Improving an antibody against an Acinetobacter DUF190 protein

The target is a DUF190 domain-containing protein from an unclassified Acinetobacter, possibly just one domain of it. Its site is mostly helical and mixes oily and charged side chains.

Target sequence: MQGYQITFYSQLSVTQEGIPIHRWLLDVAKKMNLRGATVVNGREGLDHRGKFHSAGFFEMVDQPVLIQFILTAQESEQLFAYLKEIELELFYVKLDVEFGVIGSGE

The binder is an antibody Fv, with each chain numbered sequentially.

Starting heavy and light chains: VH: EVQLQQSGAELARPGASVKLSCKASGYTSTLDLIQWVKQRPGQGLEWIGAIFIQLGTTRYIQNFKGKATLTADKSSSTAYMQLSSLASEDSAVYYCARTVLTEDTYAMEYWGQGTSVTVSS VL: DIVMTQSPASLSMAIGEKVTIRCITSTDISDEVNWYQQKPGEPPKLLISEKGTLKPGVPSRFSSSGYGTDFVFTIENMLSEDVADYYCLQSYRSLRTFGGGTKLEIK

Predicted starting complex, target first:
Amino acid sequence: MQGYQITFYSQLSVTQEGIPIHRWLLDVAKKMNLRGATVVNGREGLDHRGKFHSAGFFEMVDQPVLIQFILTAQESEQLFAYLKEIELELFYVKLDVEFGVIGSGE
Amino acid sequence: EVQLQQSGAELARPGASVKLSCKASGYTSTLDLIQWVKQRPGQGLEWIGAIFIQLGTTRYIQNFKGKATLTADKSSSTAYMQLSSLASEDSAVYYCARTVLTEDTYAMEYWGQGTSVTVSS
Amino acid sequence: DIVMTQSPASLSMAIGEKVTIRCITSTDISDEVNWYQQKPGEPPKLLISEKGTLKPGVPSRFSSSGYGTDFVFTIENMLSEDVADYYCLQSYRSLRTFGGGTKLEIK
């Protein structure tokens, strides 16, 4: 199948509607019946504004988190239309991909 | 064809509350957004707020926070607006309008017929 | 909130004349302006959506142009059926705002 890999870059402390952003985005994926999303915890990172983030042992430092979607073009359009309407601000990368499930017909 | 059917006229006393309804028919979408607009007699259009029927997310303009409460019933595709603490300035026609969000449009394309609310002592 | 300053507030035009209505915005809204027509006793009707997109069934004598903060709505060759109130609306932000409206009458 043709579609997009969309990765949102955030931190563990970021919230939307009082919910951690990664859980909020998973809930959106569920409510919109999207193909799924994966949360990846980062060890360290430099964000798009140049701020450093870490999961350091001795610091309560804001840990990087990635929320990755694999979507068809239609699903991607729906997700972004919704996120734009609610004015969610997140750095993202959108890649053209081919995806599928081994052993299905798709 | 998309249609919006609004509830009938309301006559209320100052301090009371009313609950207006807006039922969407035709096809449904996860991104169905119902927007609400106020118009006092001889006045312009004033945007109140919006609700996603399926997702439940709401937005309100500052002037209507505390005045209007938006809810929805997913199973009946019906949006509701409750107006509280009614006063004379709340006497108006209230429209609901539907947007099916896409990348290209956020516009209020389909409109209900309007519900007249009259607040009198 | 984004302020939409619509002018003129009223306009009298002869049939066949060109109608021009302007909206100035308090901040850059890209091309995300919408134009509505409202006749007495009726709900508003969307004529032109974002990016100057003319809605199906709307005559081509209606158009919109502009980008950023300055937008113009035009009716070429006014007809008697164009007598109505007209409103701009920004949909750039989730909290939509209307212009003050323009009452269009026949001279």

The site comprises Lys31, Met32, Glu77, Gln78, Phe80, Ala81, Tyr82, Lys84, Glu85 and Ile86 in helices, Glu87 in a loop and Lys94 in a strand. Binder residues are labelled heavy or light; all others are the target's. Every structure and outcome here is a model's prediction, unverified by experiment. Each round alters the current lead, initially the starting design.

Round 1. Q: Does predicted binding rise after heavy Leu31Ile + heavy Leu101Thr + light Arg93His? Heavy Leu31 in CDR-H1 rests on Gln78 and Tyr82, heavy Leu101 in CDR-H3 on Glu85, and light Arg93 in CDR-L3 on Glu87. A: No, it falls sharply, and the lead stays. The model cannot place this variant reliably. Reshaping two leucines while removing a positive charge near Glu87 may loosen several contacts at once.

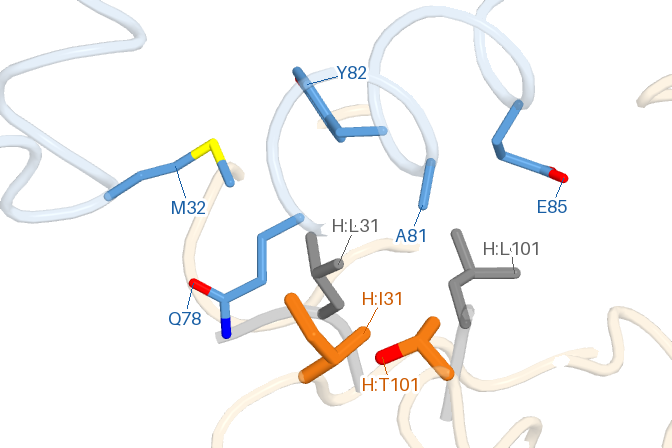
Heavy Leu31Ile + heavy Leu101Thr, overlaid on the lead's pose near Gln78, Tyr82 and Glu85, with old side chains gray, new ones orange and target residues blue. These views use one predicted model apiece and draw its polar contacts as dashes; some don't hold up in repeat predictions, and the text doesn't count them.

Round 2. Q: What is the binding consequence of heavy Leu55Trp + heavy Arg59Tyr + light Arg96Asn? In CDR-H2, heavy Leu55 lies against Lys31, Met32 and Tyr82, while heavy Arg59 touches Ile86 and hydrogen-bonds to its backbone. Light Arg96 forms a salt bridge with Glu85. A: Greatly reduced predicted binding, so nothing is kept. No dependable pose emerges. Asparagine cannot supply the salt bridge, and tryptophan may be too bulky for the leucine's place.

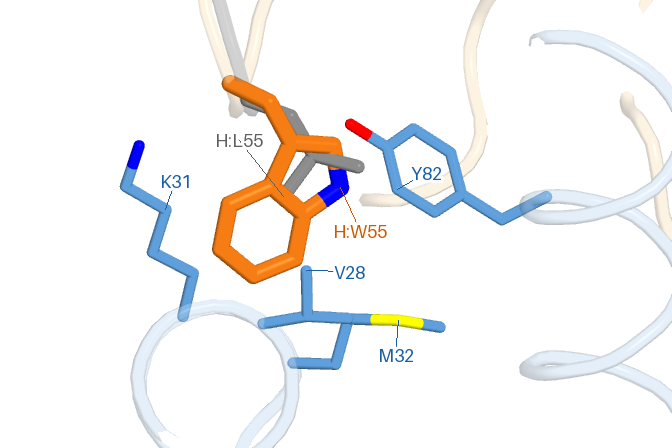
Heavy Leu55Trp, overlaid on the lead's pose near Lys31, Met32 and Tyr82.

Round 3. Q: Does heavy Thr30Met + heavy Leu33Arg + heavy Thr57Val undermine what the current lead does well? Heavy Thr30 touches Met32, heavy Leu33 touches Glu85, and heavy Thr57 both rests on and hydrogen-bonds to Tyr82. A: Yes, the prediction is far worse, and the lead stands. The binding pose is uncertain. Valine has threonine's shape without its hydroxyl, so losing the Tyr82 bond is one possible cause, though either longer side chain could also interfere.

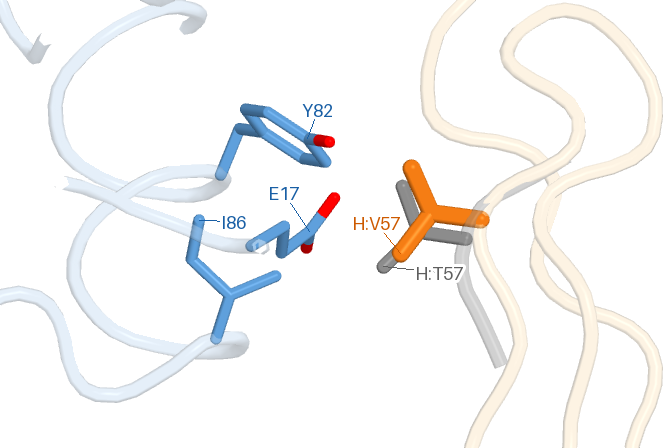
Heavy Thr57Val with Glu17, Tyr82 and Ile86.

Round 4. Q: Is heavy Thr57Arg + heavy Arg59Leu + heavy Leu101Glu an upgrade? The original residues hydrogen-bond to Tyr82, hydrogen-bond to the Ile86 backbone and lean on Glu85, respectively. A: No, it is a large predicted downgrade and is dropped. The model finds no convincing pose. Both hydrogen bonds are put at risk, and a glutamate beside Glu85 would probably be repelled.

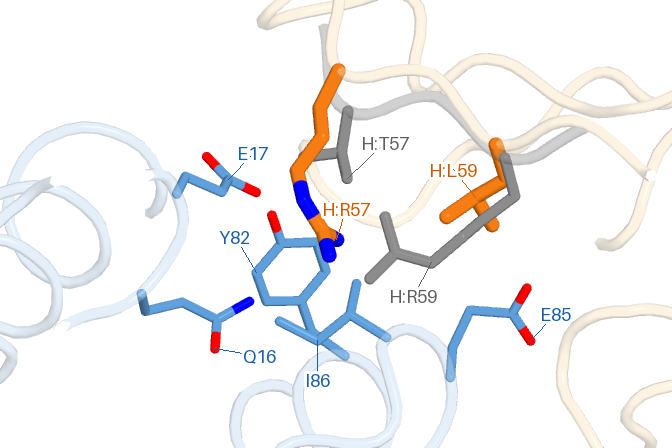
Heavy Thr57Arg + heavy Arg59Leu, overlaid on the lead's pose near Glu17, Tyr82 and Ile86.

Round 5. Q: In which direction does heavy Thr30Pro + heavy Tyr106Phe + heavy Met108Leu shift affinity? Heavy Thr30 touches Met32. In CDR-H3, heavy Tyr106 only grazes Ala81, Lys84 and Glu85, and heavy Met108 has no lasting target contact. A: Neither direction; predicted affinity is about unchanged, and the lead remains. Heavy Phe106 settles against Lys84 and Glu85, and heavy Glu103 reaches Phe80, but neither heavy Pro30 nor heavy Leu108 holds a contact. The gains may offset the lost touch on Met32.

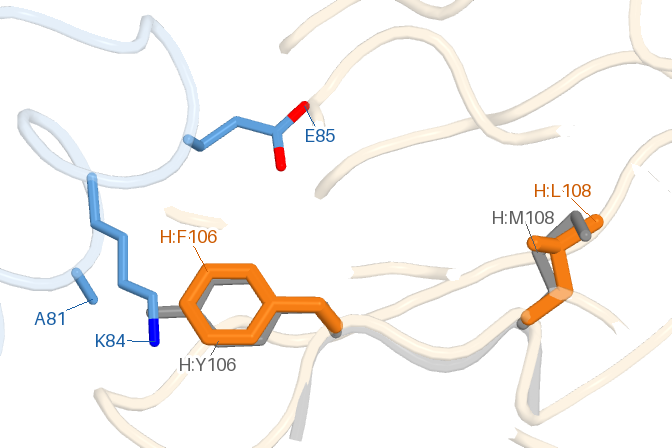
Heavy Tyr106Phe + heavy Met108Leu with Ala81, Lys84 and Glu85.

Round 6. Q: Does heavy Leu31Ser + light Arg93His + light Arg96Lys help or harm binding? Heavy Leu31 covers Gln78 and Tyr82, light Arg93 touches Glu87, and light Arg96 pairs with Glu85. A: It harms predicted binding and is discarded. With no trustworthy pose, the reason is tentative: serine offers Tyr82 little oily surface, histidine is mostly uncharged, and lysine may not reproduce arginine's salt bridge geometry.

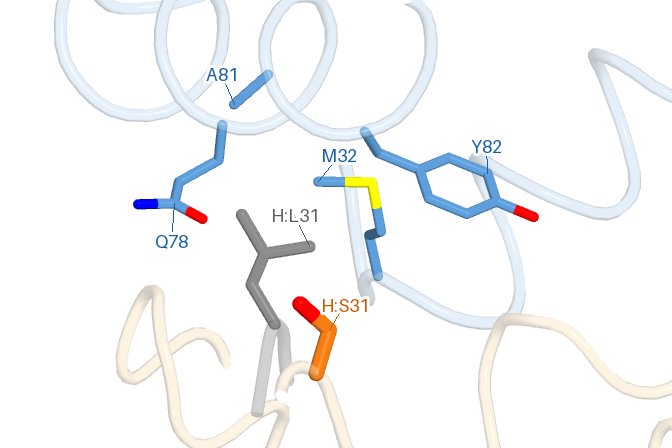
Heavy Leu31Ser with Met32, Gln78 and Tyr82.

Round 7. Q: Does predicted binding rise after heavy Thr30Pro + heavy Leu31Val + light Arg93Lys? The original residues lie against Met32, against Gln78 and Tyr82, and against Glu87, respectively. A: Yes, it rises, and all three mutations enter the current lead. Heavy Pro30 meets both Met32 and Gln78, heavy Val31 keeps the leucine's partners, and light Lys93 only brushes Glu87. Light Ser94 gains a hydrogen bond to Glu87, and heavy Glu103 meets Phe80. Proline held no contact in round 5, so it may seat better beside the smaller valine, although no mutation is tested alone.

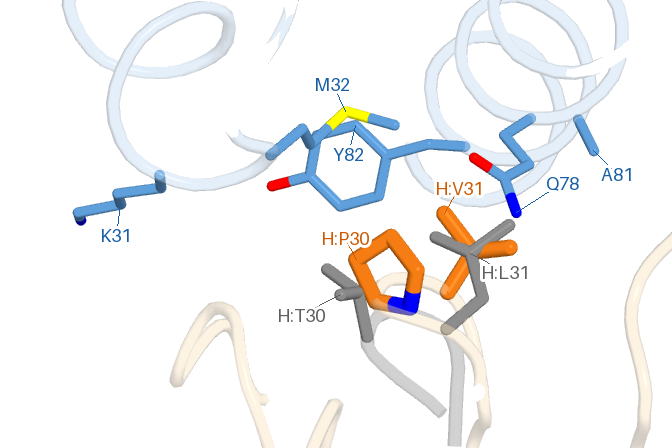
Heavy Thr30Pro + heavy Leu31Val with Met32, Gln78 and Tyr82.

Round 8. Q: What does heavy Phe52Tyr + heavy Arg59Asn + heavy Tyr106Leu mean for binding? Heavy Phe52 in CDR-H2 spans Tyr82 and Glu85, and heavy Arg59 touches Ile86. Heavy Tyr106 now lies along Ala81, Lys84 and Glu85 and hydrogen-bonds to the Ala81 backbone. A: Much weaker predicted binding, so the lead holds. The variant has no reliable pose. Leucine lacks a flat ring to cover the helix, asparagine may fall short of Ile86, and the added hydroxyl at heavy 52 may lack room.

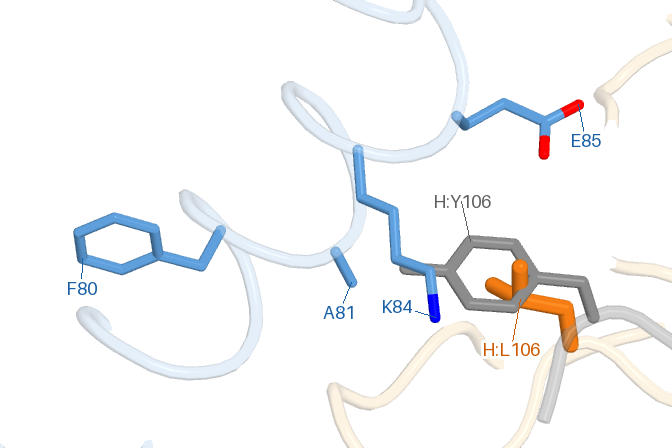
Heavy Tyr106Leu with Ala81, Lys84 and Glu85.

Round 9. Q: Does heavy Leu33Gln + heavy Arg59Leu + heavy Thr102Ile undercut the current lead? Heavy Leu33 touches Glu85, heavy Arg59 touches Ile86, and heavy Thr102 skims Glu77 and Ala81. A: Yes, predicted binding weakens, and the set is rejected. Heavy Gln33 and light Ser94 gain hydrogen bonds to Glu85, heavy Leu59 contacts Glu85 instead of Ile86, and heavy Ile102 just grazes Glu77. Heavy Glu103 leaves Phe80, heavy Tyr106 leaves Glu85, and heavy Asp104 approaches the like-charged Glu77. Lost packing and repulsion may outweigh the new bonds.

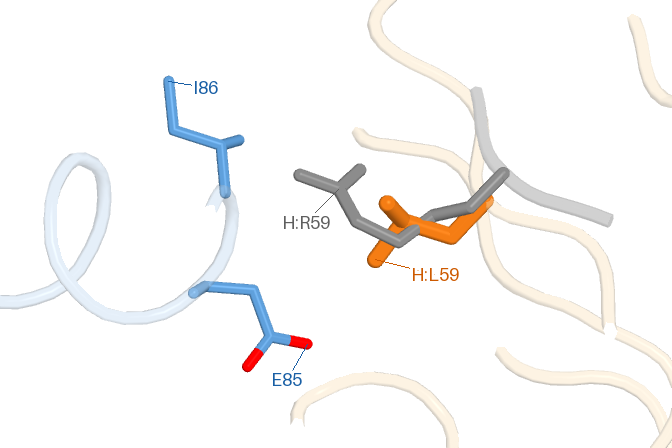
Heavy Arg59Leu with Glu85 and Ile86.

Round 10. Q: Is heavy Pro30Val + heavy Phe52Gly + heavy Tyr106Glu an upgrade? Heavy Pro30 meets Met32 and Gln78, heavy Phe52 covers Tyr82 and Glu85, and heavy Tyr106 lines Ala81, Lys84 and Glu85. A: No, it is a steep predicted downgrade, leaving the lead in place. The model cannot settle on a pose. Removing two aromatic rings probably hollows out the interface, and the new glutamate could repel Glu85.

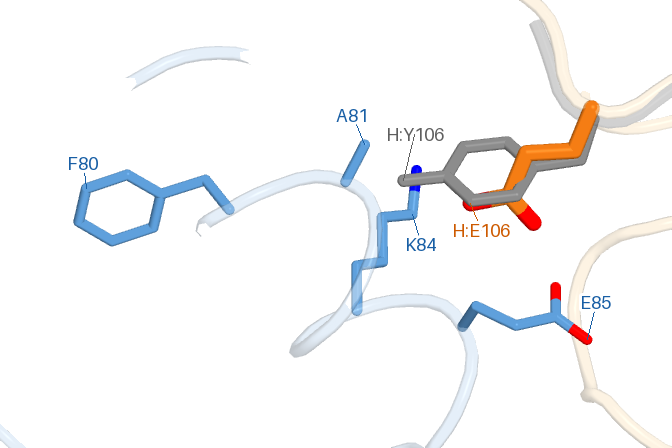
Heavy Tyr106Glu, overlaid on the lead's pose near Ala81, Lys84 and Glu85.

Round 11. Q: Which way does heavy Val31Arg + heavy Phe52Ala + light Glu32Arg move affinity? Heavy Val31 rests on Gln78 and Tyr82, heavy Phe52 on Tyr82 and Glu85, and light Glu32 in CDR-L1 makes a salt bridge with Lys84. A: Downward; predicted affinity drops a long way, and nothing carries forward. No credible pose is found. The charge reversal would turn attraction to Lys84 into repulsion, while Tyr82 would lose two hydrophobic partners.

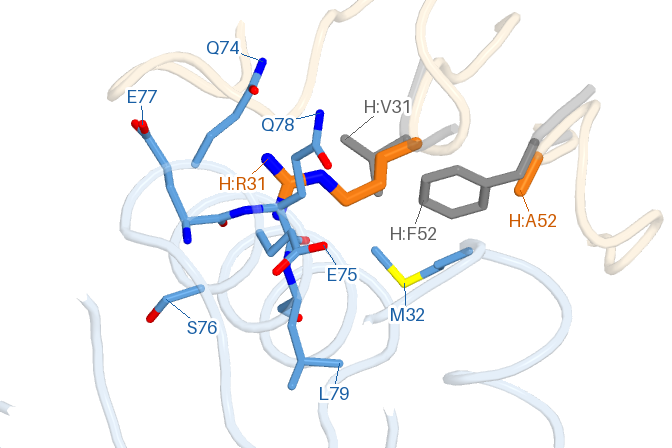
Heavy Val31Arg + heavy Phe52Ala, overlaid on the lead's pose, with Met32, Glu77 and Gln78.

Round 12. Q: Does heavy Leu55Gln + heavy Thr57Tyr + light Glu32Trp help or harm? Heavy Leu55 touches Lys31, Met32 and Tyr82, heavy Thr57 hydrogen-bonds to Tyr82, and light Glu32 pairs with Lys84. A: It harms predicted binding severely, and the lead is retained. Heavy Gln55 keeps only Tyr82, heavy Tyr57 lies against Glu17 and Ile86, and light Trp32 touches Lys84 without a charge to offer. Heavy Glu103 leaves Phe80 for a backbone hydrogen bond with Glu77, bringing like charges close. Heavy Arg59 gains a salt bridge with Glu87, apparently too little to repay the losses.

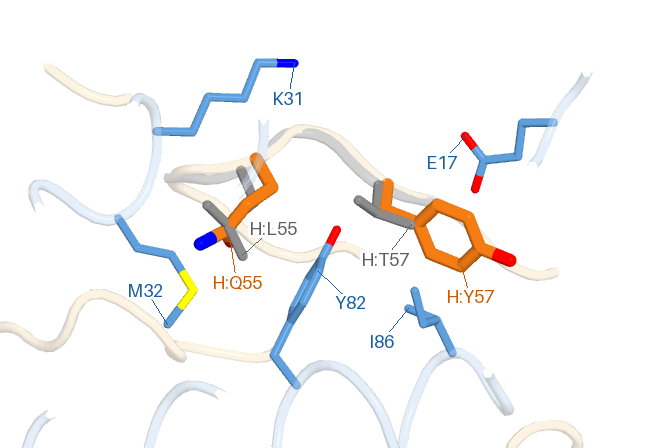
Heavy Leu55Gln + heavy Thr57Tyr with Glu17, Met32, Tyr82 and Ile86.

Round 13. Q: Does predicted binding rise after heavy Val31Tyr + heavy Thr57Tyr + heavy Arg59Asn? Heavy Val31 touches Gln78 and Tyr82, heavy Thr57 bonds to Tyr82, and heavy Arg59 rests on Ile86. A: No, it falls steeply, and the lead is unchanged. Heavy Tyr31 touches Met32 and Gln78 and hydrogen-bonds to the Met32 backbone, while heavy Pro30 loses Gln78. Heavy Tyr57 contacts Ile86, and heavy Asn59 holds nothing steadily. Neither new ring engages Tyr82, which suggests that compact residues fit around it better.

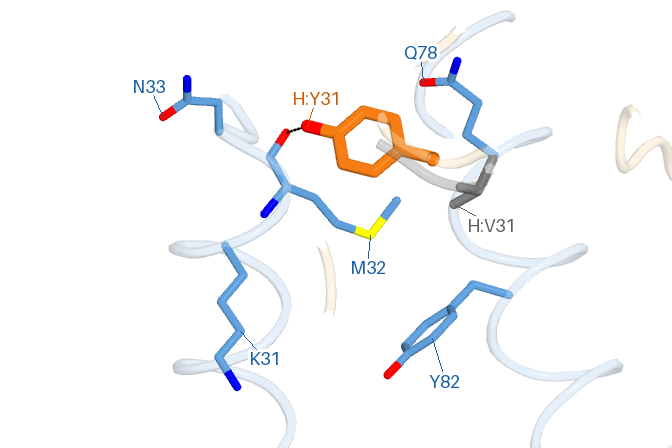
Heavy Val31Tyr with Met32, Gln78 and Tyr82.

Round 14. Q: What is the binding consequence of heavy Tyr106Phe + heavy Met108Leu + light Ser91Thr? Heavy Tyr106 lines Ala81, Lys84 and Glu85 and bonds to the Ala81 backbone. Heavy Met108 and light Ser91 have no stable target contact. A: Enhanced predicted binding, and this becomes the current lead. Heavy Phe106 gives up Ala81 but keeps Lys84 and Glu85, while heavy Leu108 and light Thr91 still lack contacts. Heavy Thr102 settles on Glu77, heavy Glu103 gains a backbone hydrogen bond with Lys84, and light Ser94 trades a bond to Glu87 for one to the Glu85 backbone. The loops may be seating better. Both heavy mutations were in the neutral round 5, so the gain may depend on light Thr91 or the round 7 changes.

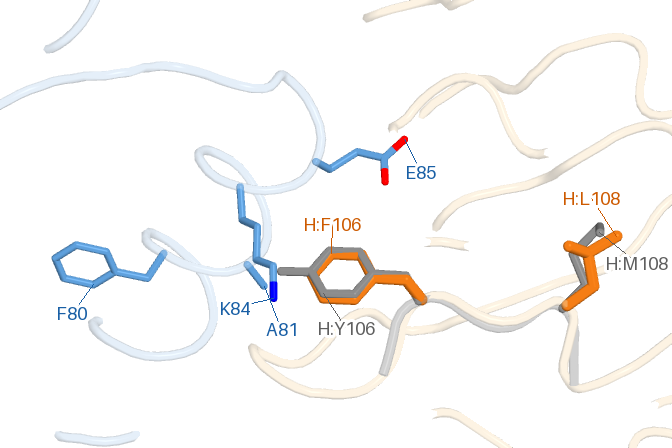
Heavy Tyr106Phe + heavy Met108Leu with Ala81, Lys84 and Glu85.

Round 15. Q: Does heavy Pro30Thr + heavy Leu108Met + heavy Glu109Asn undermine the current lead? Heavy Pro30 rests on Met32 and Gln78, while the two CDR-H3 residues make no lasting target contact. A: Yes, predicted binding is far weaker, and the lead stays. Heavy Thr30 only brushes Met32 and Gln78, and heavy Met108 and Asn109 remain out of contact. Heavy Leu33 picks up Glu85, but heavy Glu103 loses Phe80 and its Lys84 bond, and light Ser94 loses its bond to the Glu85 backbone. Looser CDR-H1 packing or altered support for CDR-H3 could be responsible.

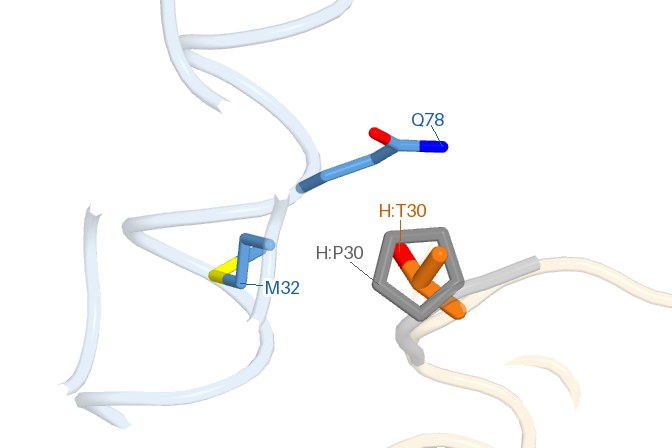
Heavy Pro30Thr with Met32 and Gln78.

The best design is the round 14 lead, carrying heavy Thr30Pro + Leu31Val + Tyr106Phe + Met108Leu and light Ser91Thr + Arg93Lys. It is predicted to bind far better than the start, with moderate confidence in the modelled interface.

Final heavy and light chains: VH: EVQLQQSGAELARPGASVKLSCKASGYTSPVDLIQWVKQRPGQGLEWIGAIFIQLGTTRYIQNFKGKATLTADKSSSTAYMQLSSLASEDSAVYYCARTVLTEDTFALEYWGQGTSVTVSS VL: DIVMTQSPASLSMAIGEKVTIRCITSTDISDEVNWYQQKPGEPPKLLISEKGTLKPGVPSRFSSSGYGTDFVFTIENMLSEDVADYYCLQTYKSLRTFGGGTKLEIK

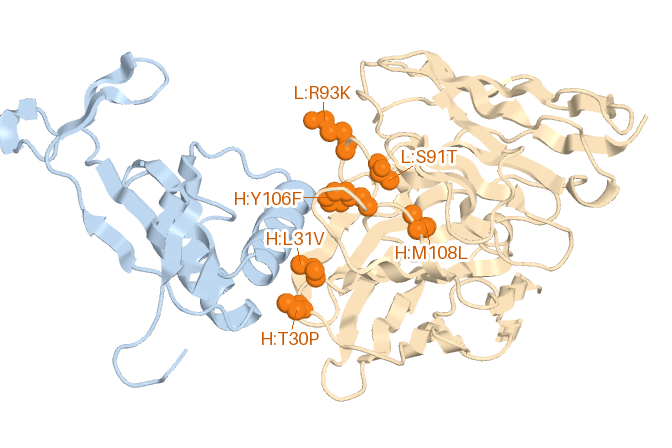
The whole final complex, with the target pale blue, the binder pale orange and side chains that differ from the start as orange spheres.

So what does this target want? Because mutations came in sets, single-position preferences are inferences. The predictions favor close hydrophobic packing over Met32, Gln78 and Tyr82, from compact heavy Pro30 and Val31, aromatic heavy Phe52 and aliphatic heavy Leu55. They favor a small hydroxyl at heavy 57 to bond with Tyr82, and a long hydrogen-bond donor, heavy Arg59, to reach the Ile86 backbone.

Around Lys84 and Glu85, they favor a ring at heavy 106, leucine at heavy 101, and matched charges: light Glu32 for Lys84 and light Arg96 for Glu85. Light Ser94 adds hydrogen bonds to Glu85 and Glu87, while heavy Thr102 and Glu103 extend the contact to Glu77 and Phe80. The predictions disfavor bulky residues at heavy 31, 55 and 57, removing the rings at heavy 52 and 106, breaking either salt bridge, and bringing acidic side chains close to Glu77 or Glu85.